The nanobody covered a largely helical face of the bacterial ribonuclease VapC. Leucine, valine and alanine side chains made up much of this surface, along with two arginines on one helix and acidic residues in the adjoining loops.

Target sequence: MMHYVDTSALVKLVSLEAETGAMVAWAQSGVEVATSDISRTELMRAVRRADPALAERARDLLQRLTLITVTADVCDAAGRLDPPELRSLVAIHLSAALQLGDDLESVVTYDERLGAAARLLGIPVSAPG

Starting nanobody (VHH): QVQLQESGGGLVQAGGSLRLSCAASGSFSSATIVGWYRQAPGKEREQVAGIDDSGNTLYADSVKGRFTISRDNDTVYLQMNSLKPEDTAVYYCAAYEFPGSRTKLLKQYWGQGTQVTVSS

Computed backbone of the complex, before any changes:
Amino acid sequence: MMHYVDTSALVKLVSLEAETGAMVAWAQSGVEVATSDISRTELMRAVRRADPALAERARDLLQRLTLITVTADVCDAAGRLDPPELRSLVAIHLSAALQLGDDLESVVTYDERLGAAARLLGIPVSAPG
Amino acid sequence: QVQLQESGGGLVQAGGSLRLSCAASGSFSSATIVGWYRQAPGKEREQVAGIDDSGNTLYADSVKGRFTISRDNDTVYLQMNSLKPEDTAVYYCAAYEFPGSRTKLLKQYWGQGTQVTVSS
Repeated sequence: MMHYVDTSALVKLVSLEAETGAMVAWAQSGVEVATSDISRTELMRAVRRADPALAERARDLLQRLTLITVTADVCDAAGRLDPPELRSLVAIHLSAALQLGDDLESVVTYDERLGAAARLLGIPVSAPG
Repeated sequence: QVQLQESGGGLVQAGGSLRLSCAASGSFSSATIVGWYRQAPGKEREQVAGIDDSGNTLYADSVKGRFTISRDNDTVYLQMNSLKPEDTAVYYCAAYEFPGSRTKLLKQYWGQGTQVTVSS
């Protein structure tokens, strides 16, 4: 039972934000968490913009996650996702989440566009808060 | 294993002040975020303040300007000024750190709670 967590949700576990308590409580429920290789880039860049002192925490978080490899097939599938207005990195997150197949329980995101696209595909979406 | 202990609760008149303390017995194995939570009778537990290892702080809107969270080594404090009857609750300290297990992202520790009662 895997949950795909994008960068908007991961940042709540690294930076102290209003949603951090809810994200921590959700994570404590014994869920298994996956994300993609794009999160190595996105999370570190977001943290460096917000507070560089948190960079070590971001690295530690990423080491605890299942990271889905962004292969050519993932990229090709991302290129075909609806709607065509999805930003590329959002589409890659969704394509990577879909690689989990029947093991995918939900997408956890605070990004409205990723959430909407996931819902169109019938994937449960949450933003603990 | 880390244990958290709150202290400093009690009865205080409206407009008064209290200072809560949260002390950890033991050492965390990684970076932590420490938060203060409260639960009034018949209500859900809510976060009132948090602080991380870098000193970044967060406050619930209901306590901004009245409460101050601070950290001195392994002790975290919540200074509560201008207390109102609505602040009456059991106050809990919680800490979060990354665990070694892949089945849990964070390891969470809770204190036993300390009662704060604000009389009018």

All structures were computer models, and every effect on binding was predicted from them, not measured. Numbering ran sequentially along each chain and followed no antibody scheme. Each mutant was made from the best design so far, the parent, and compared with it.

At the start, the binder's CDR1 and CDR2 met the target around Leu16, Asp51 and Arg57. Its CDR3 lay across two target helices, one carrying Val24, Ala27 and Gln28, the other Arg57, Leu61 and Arg64.

The first mutant, Leu58→Lys + Pro99→Ser, came out behind in the prediction. In CDR2, Leu58 had rested on the target loop of Leu16, Glu17 and Ala18, while the backbone of Pro99 in CDR3 had hydrogen-bonded to target Arg64. The mutant could not be placed reliably on the target. Lysine might have covered the loop's nonpolar atoms poorly, and serine might have loosened CDR3, but their effects could not be separated.

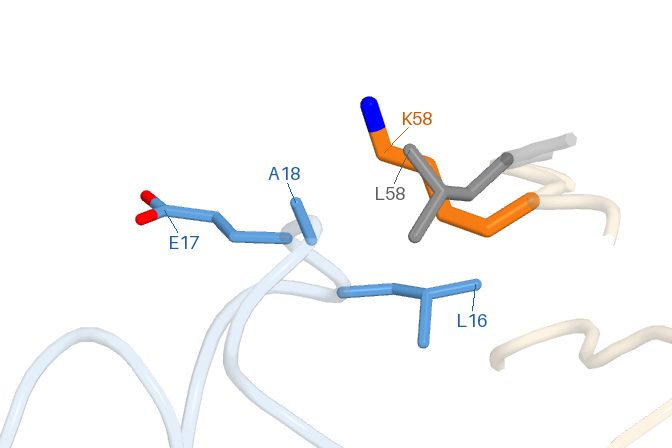
Leu58→Lys beside target Leu16, Glu17 and Ala18, with the old side chain in gray, the new one in orange and target residues in blue. Here and below, any dashes link polar atoms that lie close in one sampled model; only those that persist from model to model count as bonds in the text.

Gly50→Pro + Asp52→Phe + Leu58→Tyr, all in CDR2, was predicted to impair binding. Binder Gly50 and Asp52 had only grazed target Leu16, with Asp52 also brushing target Leu54, whereas Leu58 had sat firmly against the target loop. No dependable binding mode emerged. Proline restricts a backbone that glycine leaves free, and two added rings could have crowded this region, so a distorted CDR2 was one possible cause.

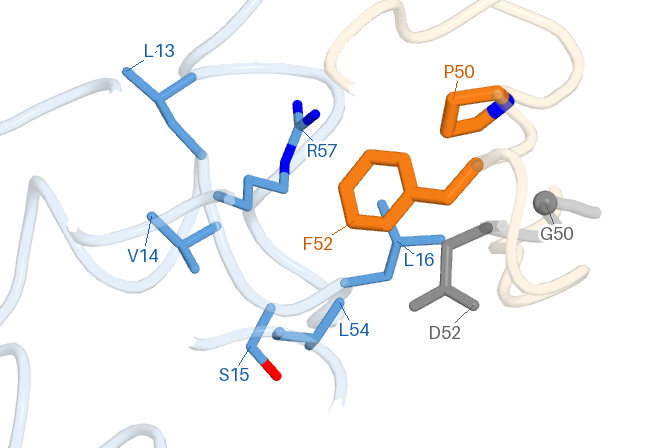
Asp52→Phe and Gly50→Pro, shown with target residues including Leu13, Leu16, Leu54 and Arg57.

With Phe98→Gly in CDR3, predicted binding was reduced. The phenyl ring had lain against target Arg57, Leu61 and Arg64, where a leucine and the hydrocarbon stems of two arginines offered a nonpolar bed. Without it, the model found no convincing placement. Glycine probably left that bed uncovered and made the loop more flexible as well.

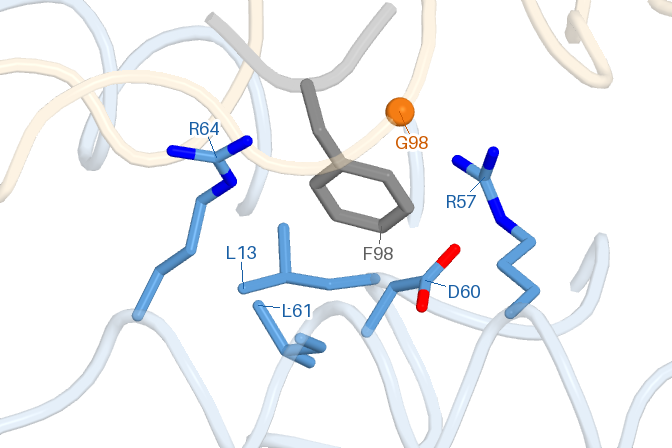
Phe98→Gly among target Leu13, Arg57, Asp60, Leu61 and Arg64.

Leu105→Arg, further along CDR3, was predicted to be harmful. The leucine had nestled among target Ala27, Leu61 and Leu65, and the mutant's position on the target was uncertain. These nonpolar side chains could offer nothing to a charged guanidinium group, so the cost of burying a charge was a likely explanation.

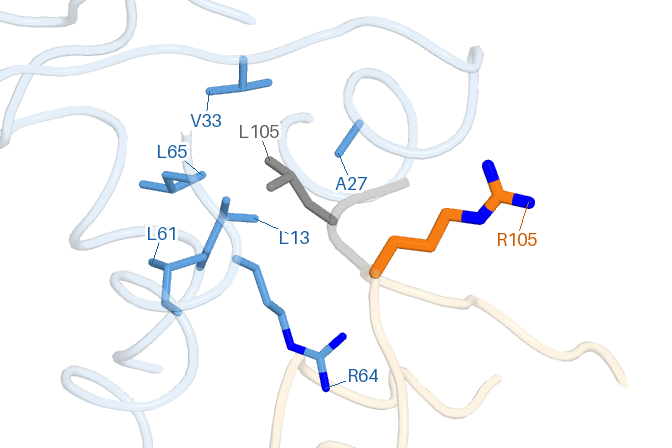
Leu105→Arg laid onto the parent's pose, with target Leu13, Ala27, Val33, Leu61, Arg64 and Leu65.

The predicted effect of Leu105→Lys + Leu106→Met was negative. Binder Leu105 had filled the same nonpolar patch, and its neighbor Leu106 had leaned on target Val24. Again the modelled complex was too uncertain to yield new contacts. The result fitted the idea that position 105 tolerated a positive charge poorly, although the methionine could have contributed.

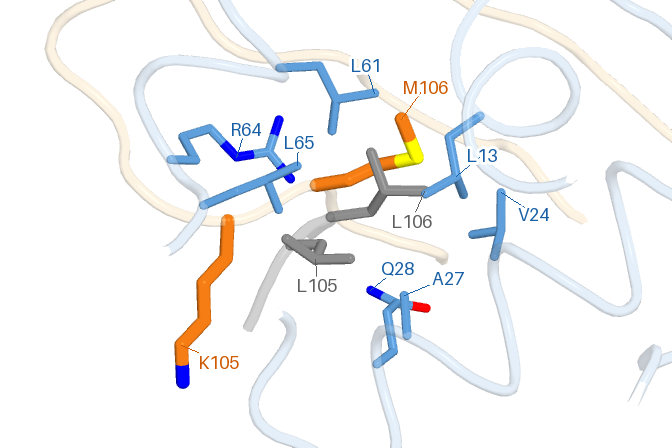
Leu105→Lys and Leu106→Met, with target residues including Val24, Ala27, Leu61 and Leu65.

Leu58→Phe + Tyr96→Trp came out far behind in the prediction. In the parent, Leu58 had covered the target's Leu16 loop and Tyr96 of CDR3 had touched target Val24. The mutant settled into no trustworthy pose. Both swaps added bulk at existing contacts and might have held the surfaces apart, but neither could be blamed alone.

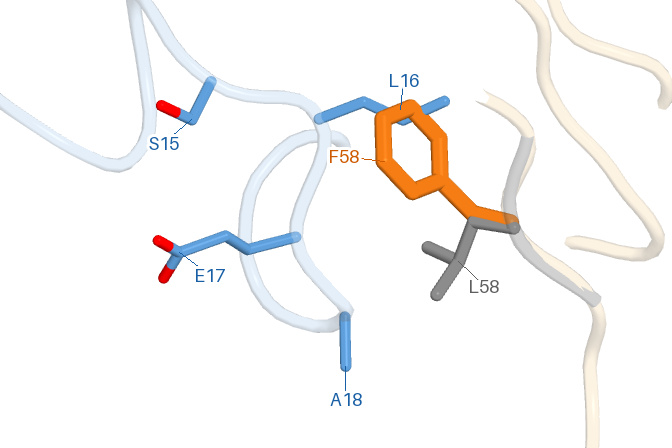
Leu58→Phe superimposed on the parent's pose, next to target Ser15, Leu16, Glu17 and Ala18.

Thr32→Leu in CDR1 was predicted to improve binding greatly. Threonine had hardly reached target Arg57, whereas leucine lay along it and hydrogen-bonded to it through the backbone. Elsewhere, binder Asp53 gained a salt bridge with that arginine, binder Tyr96 a hydrogen bond to the backbone of target Leu13, and binder Leu105 a contact with target Arg64. The longer nonpolar side chain plausibly steadied the stem of Arg57 and helped the whole interface seat. This mutant became the parent.

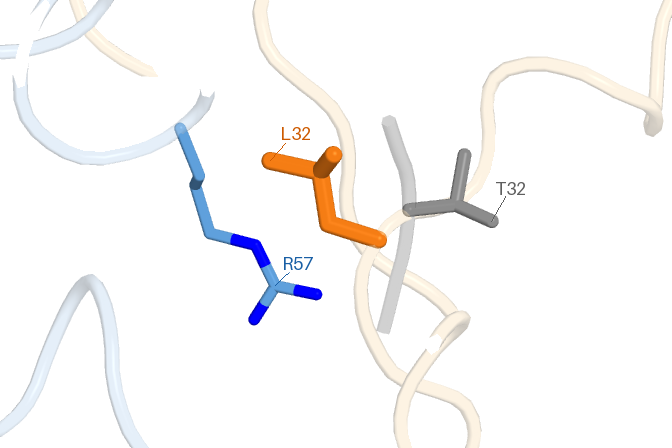
Thr32→Leu beside target Arg57.

Gly100→Asp in CDR3 left predicted binding essentially unchanged. Neither glycine nor aspartate held a lasting contact with the target, so the new charge apparently had no partner in this background. The swap was not kept.

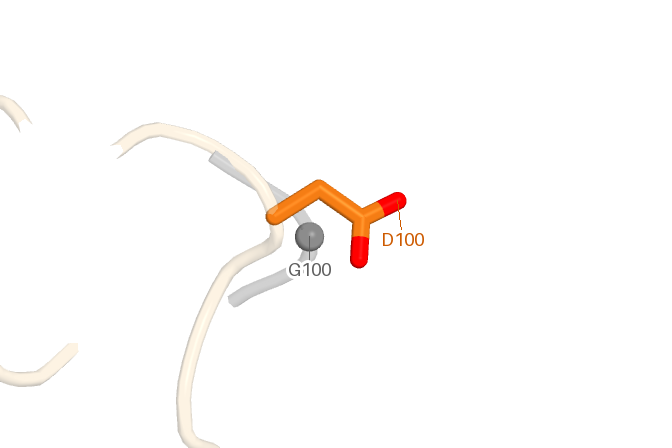
Gly100→Asp, with no target residue near enough to be drawn.

Ser54→Leu + Pro99→Ser + Gln108→Leu had a negative predicted effect. In CDR2, the new leucine turned a glancing contact into packing against target Ala53 and Leu54, and in CDR3, Ser99 preserved the backbone hydrogen bond to target Arg64. However, binder Leu108 touched only target Gln28, where glutamine had also reached Val24. Binder Leu32 lost its hydrogen bond to target Arg57, and binder Leu106 lost contact with target Leu13. These losses might have outweighed the local gain, though no single swap could be tied to the outcome.

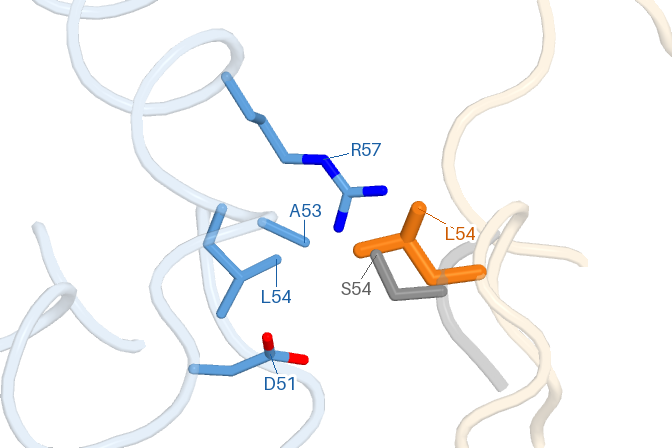
Binder Ser54→Leu with the target's Asp51, Ala53, Leu54 and Arg57.

Pro99→Ser + Leu106→Val, both in CDR3, came out ahead in the prediction. Locally the contacts thinned: Ser99 only skimmed target Arg64, and Val106 kept target Leu13 and Ala27 but gave up Val24. Binder Leu105 also drew away from Arg64. In return, binder Phe98 gained a backbone hydrogen bond to that arginine and a contact with target Leu13, and binder Ser54 hydrogen-bonded to target Asp51. A freer backbone and a smaller side chain perhaps let the loop resettle. Both swaps joined Leu32 in the new parent.

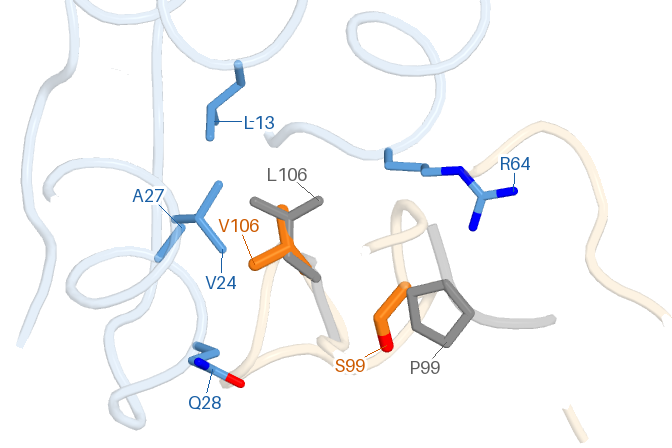
Leu106→Val and Pro99→Ser with target Leu13, Val24, Ala27, Gln28 and Arg64.

Phe98→Arg was predicted to impair binding severely. By now the binder's ring touched target Leu13, Arg57, Asp60, Leu61 and Arg64, and its replacement left no credible docked arrangement. An arginine here would have brought positive charge between two target arginines, which the nearby aspartate might not offset. Together with the glycine mutant, this suggested that the site needed a large nonpolar side chain.

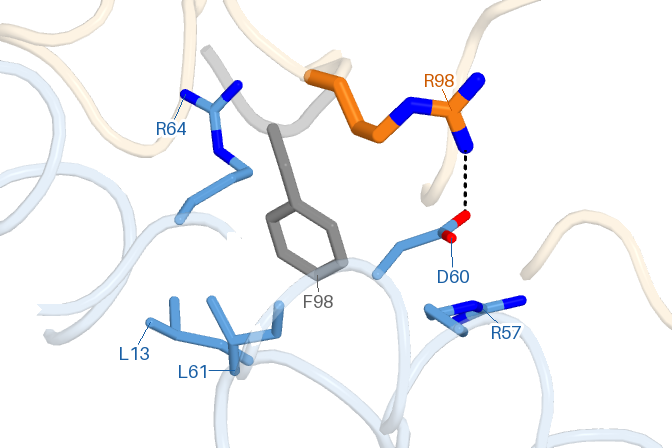
Phe98→Arg among target Leu13, Arg57, Asp60, Leu61 and Arg64.

Leu105→Tyr was predicted to be harmless, with no clear gain. Tyrosine kept the contacts with target Ala27, Val33, Leu61 and Leu65 and added Arg64, whose hydrogen bond to the binder backbone moved from Phe98 to Gly100. Backbone pairings with target Ala27 and Val31 disappeared, as did the bond from binder Ser54 to target Asp51. The patch seemed able to take a larger uncharged side chain at the price of some hydrogen bonding. The parent kept its leucine.

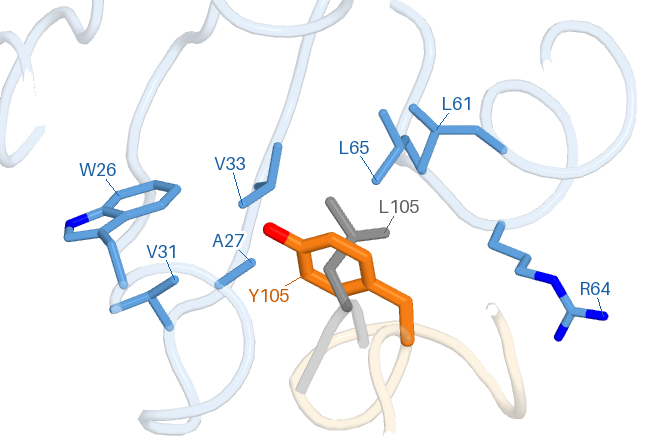
Leu105→Tyr with target residues including Ala27, Val33, Leu61, Arg64 and Leu65.

For Lys104→Leu + Gln108→Leu in CDR3, predicted binding was sharply reduced. Binder Lys104 had rested on target Gln28, but Leu104 sat among target Val33, Leu61, Arg64 and Leu65 and paired its backbone with Val31. This was largely the territory of binder Leu105, which suggested a shifted loop. Leu108 still touched target Gln28 but lacked the amide that had hydrogen-bonded to it, and no longer reached Val24. Binder Asn56 and Phe98 also lost hydrogen bonds, although Asp52 gained a hold on target Leu16. These mixed changes did not fully explain so large a drop.

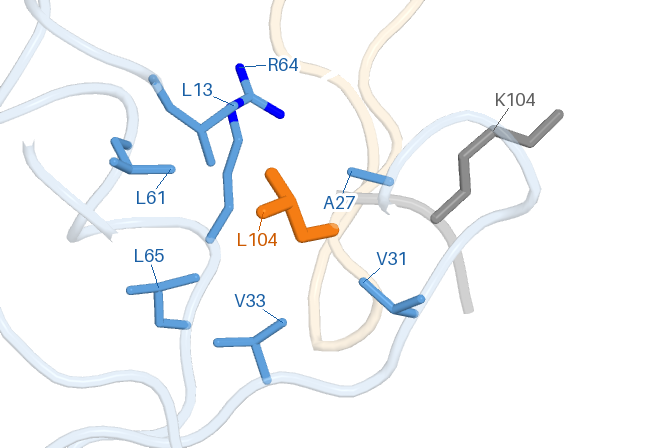
Lys104→Leu with target residues including Val31, Val33, Leu61, Arg64 and Leu65.

Ser54→Leu + Asn56→His + Gly100→Asp was predicted to be helpful. In CDR2, position 54 traded a hydrogen bond to target Asp51 for nonpolar contact with target Ala53 and Leu54. Binder His56 retained asparagine's hydrogen bond to target Asp51 while also pressing against that residue and target Leu54. In CDR3, Asp100 formed a salt bridge with target Arg64. Binder Asp52 left the like charge of target Asp51 and paired with Arg57, while binder Phe98 lost its backbone hydrogen bond. Improved charge pairing and packing probably both mattered. Since Asp100 had been neutral alone and binder Leu54 had appeared in a losing mutant, credit went only to the trio, which was carried forward.

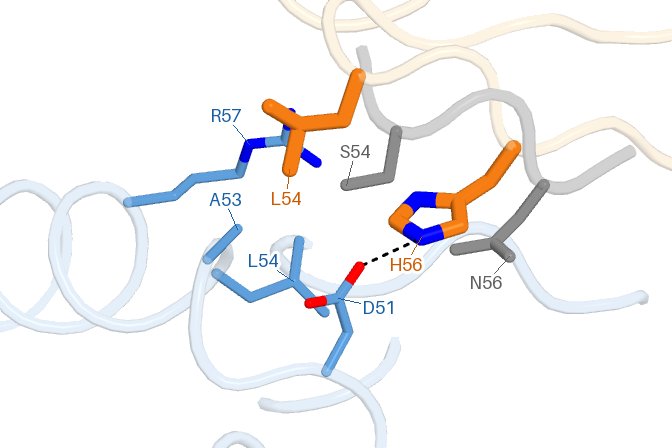
Binder Ser54→Leu and Asn56→His with the target's Asp51, Ala53, Leu54 and Arg57.

Ile33→Val in CDR1 came out about level with the parent in the prediction. Both side chains rested on target Leu16, so the extra carbon of isoleucine appeared to matter little. Isoleucine stayed.

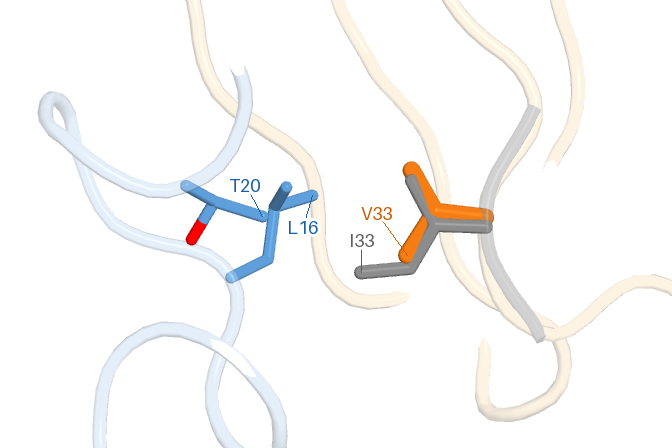
Ile33→Val beside target Leu16 and Thr20.

The best design overall carried Thr32→Leu + Ser54→Leu + Asn56→His + Pro99→Ser + Gly100→Asp + Leu106→Val. It came out far ahead of the starting nanobody in the prediction, and its interface was modelled with confidence.

Final sequence: QVQLQESGGGLVQAGGSLRLSCAASGSFSSALIVGWYRQAPGKEREQVAGIDDLGHTLYADSVKGRFTISRDNDTVYLQMNSLKPEDTAVYYCAAYEFSDSRTKLVKQYWGQGTQVTVSS

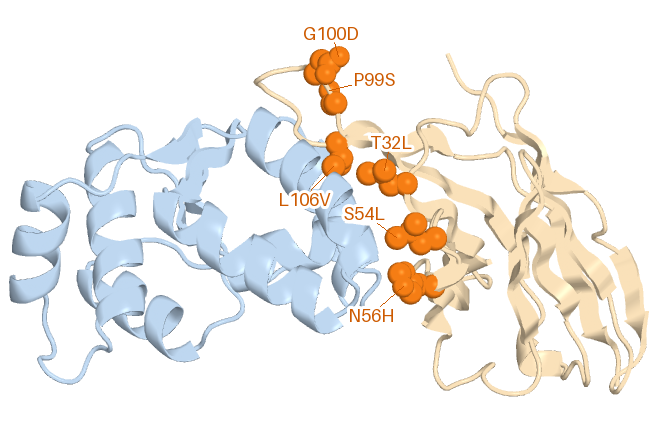
The whole final complex, with the target in pale blue, the binder in pale orange and the side chains that differ from the start as orange spheres.

Against this face of VapC, the predictions favored a nonpolar core supplied by CDR3. Binder position 98 called for a large nonpolar group such as phenylalanine, lying over target Leu61 between Arg57 and Arg64. Position 105 suited leucine, or equally tyrosine, against target Val33, Leu61 and Leu65. In CDR1, leucine at 32 along target Arg57 was the clearest single gain, and either isoleucine or valine served at 33.

Around that core, the favored design answered target Arg57 with binder Asp52 and Asp53, and target Arg64 with binder Asp100. It covered the target's Asp51 to Leu54 stretch with leucine at 54 and histidine at 56, and carried serine at 99 and valine at 106, although these swaps and Asp100 showed a benefit only in combinations. The predictions argued against glycine at 98 and positive charge at 98 or 105. Less firmly, because the evidence came from combined swaps, they also argued against lysine or aromatic rings at 58, tryptophan at 96, and leucine in place of the polar residues at 104 and 108 beside target Gln28.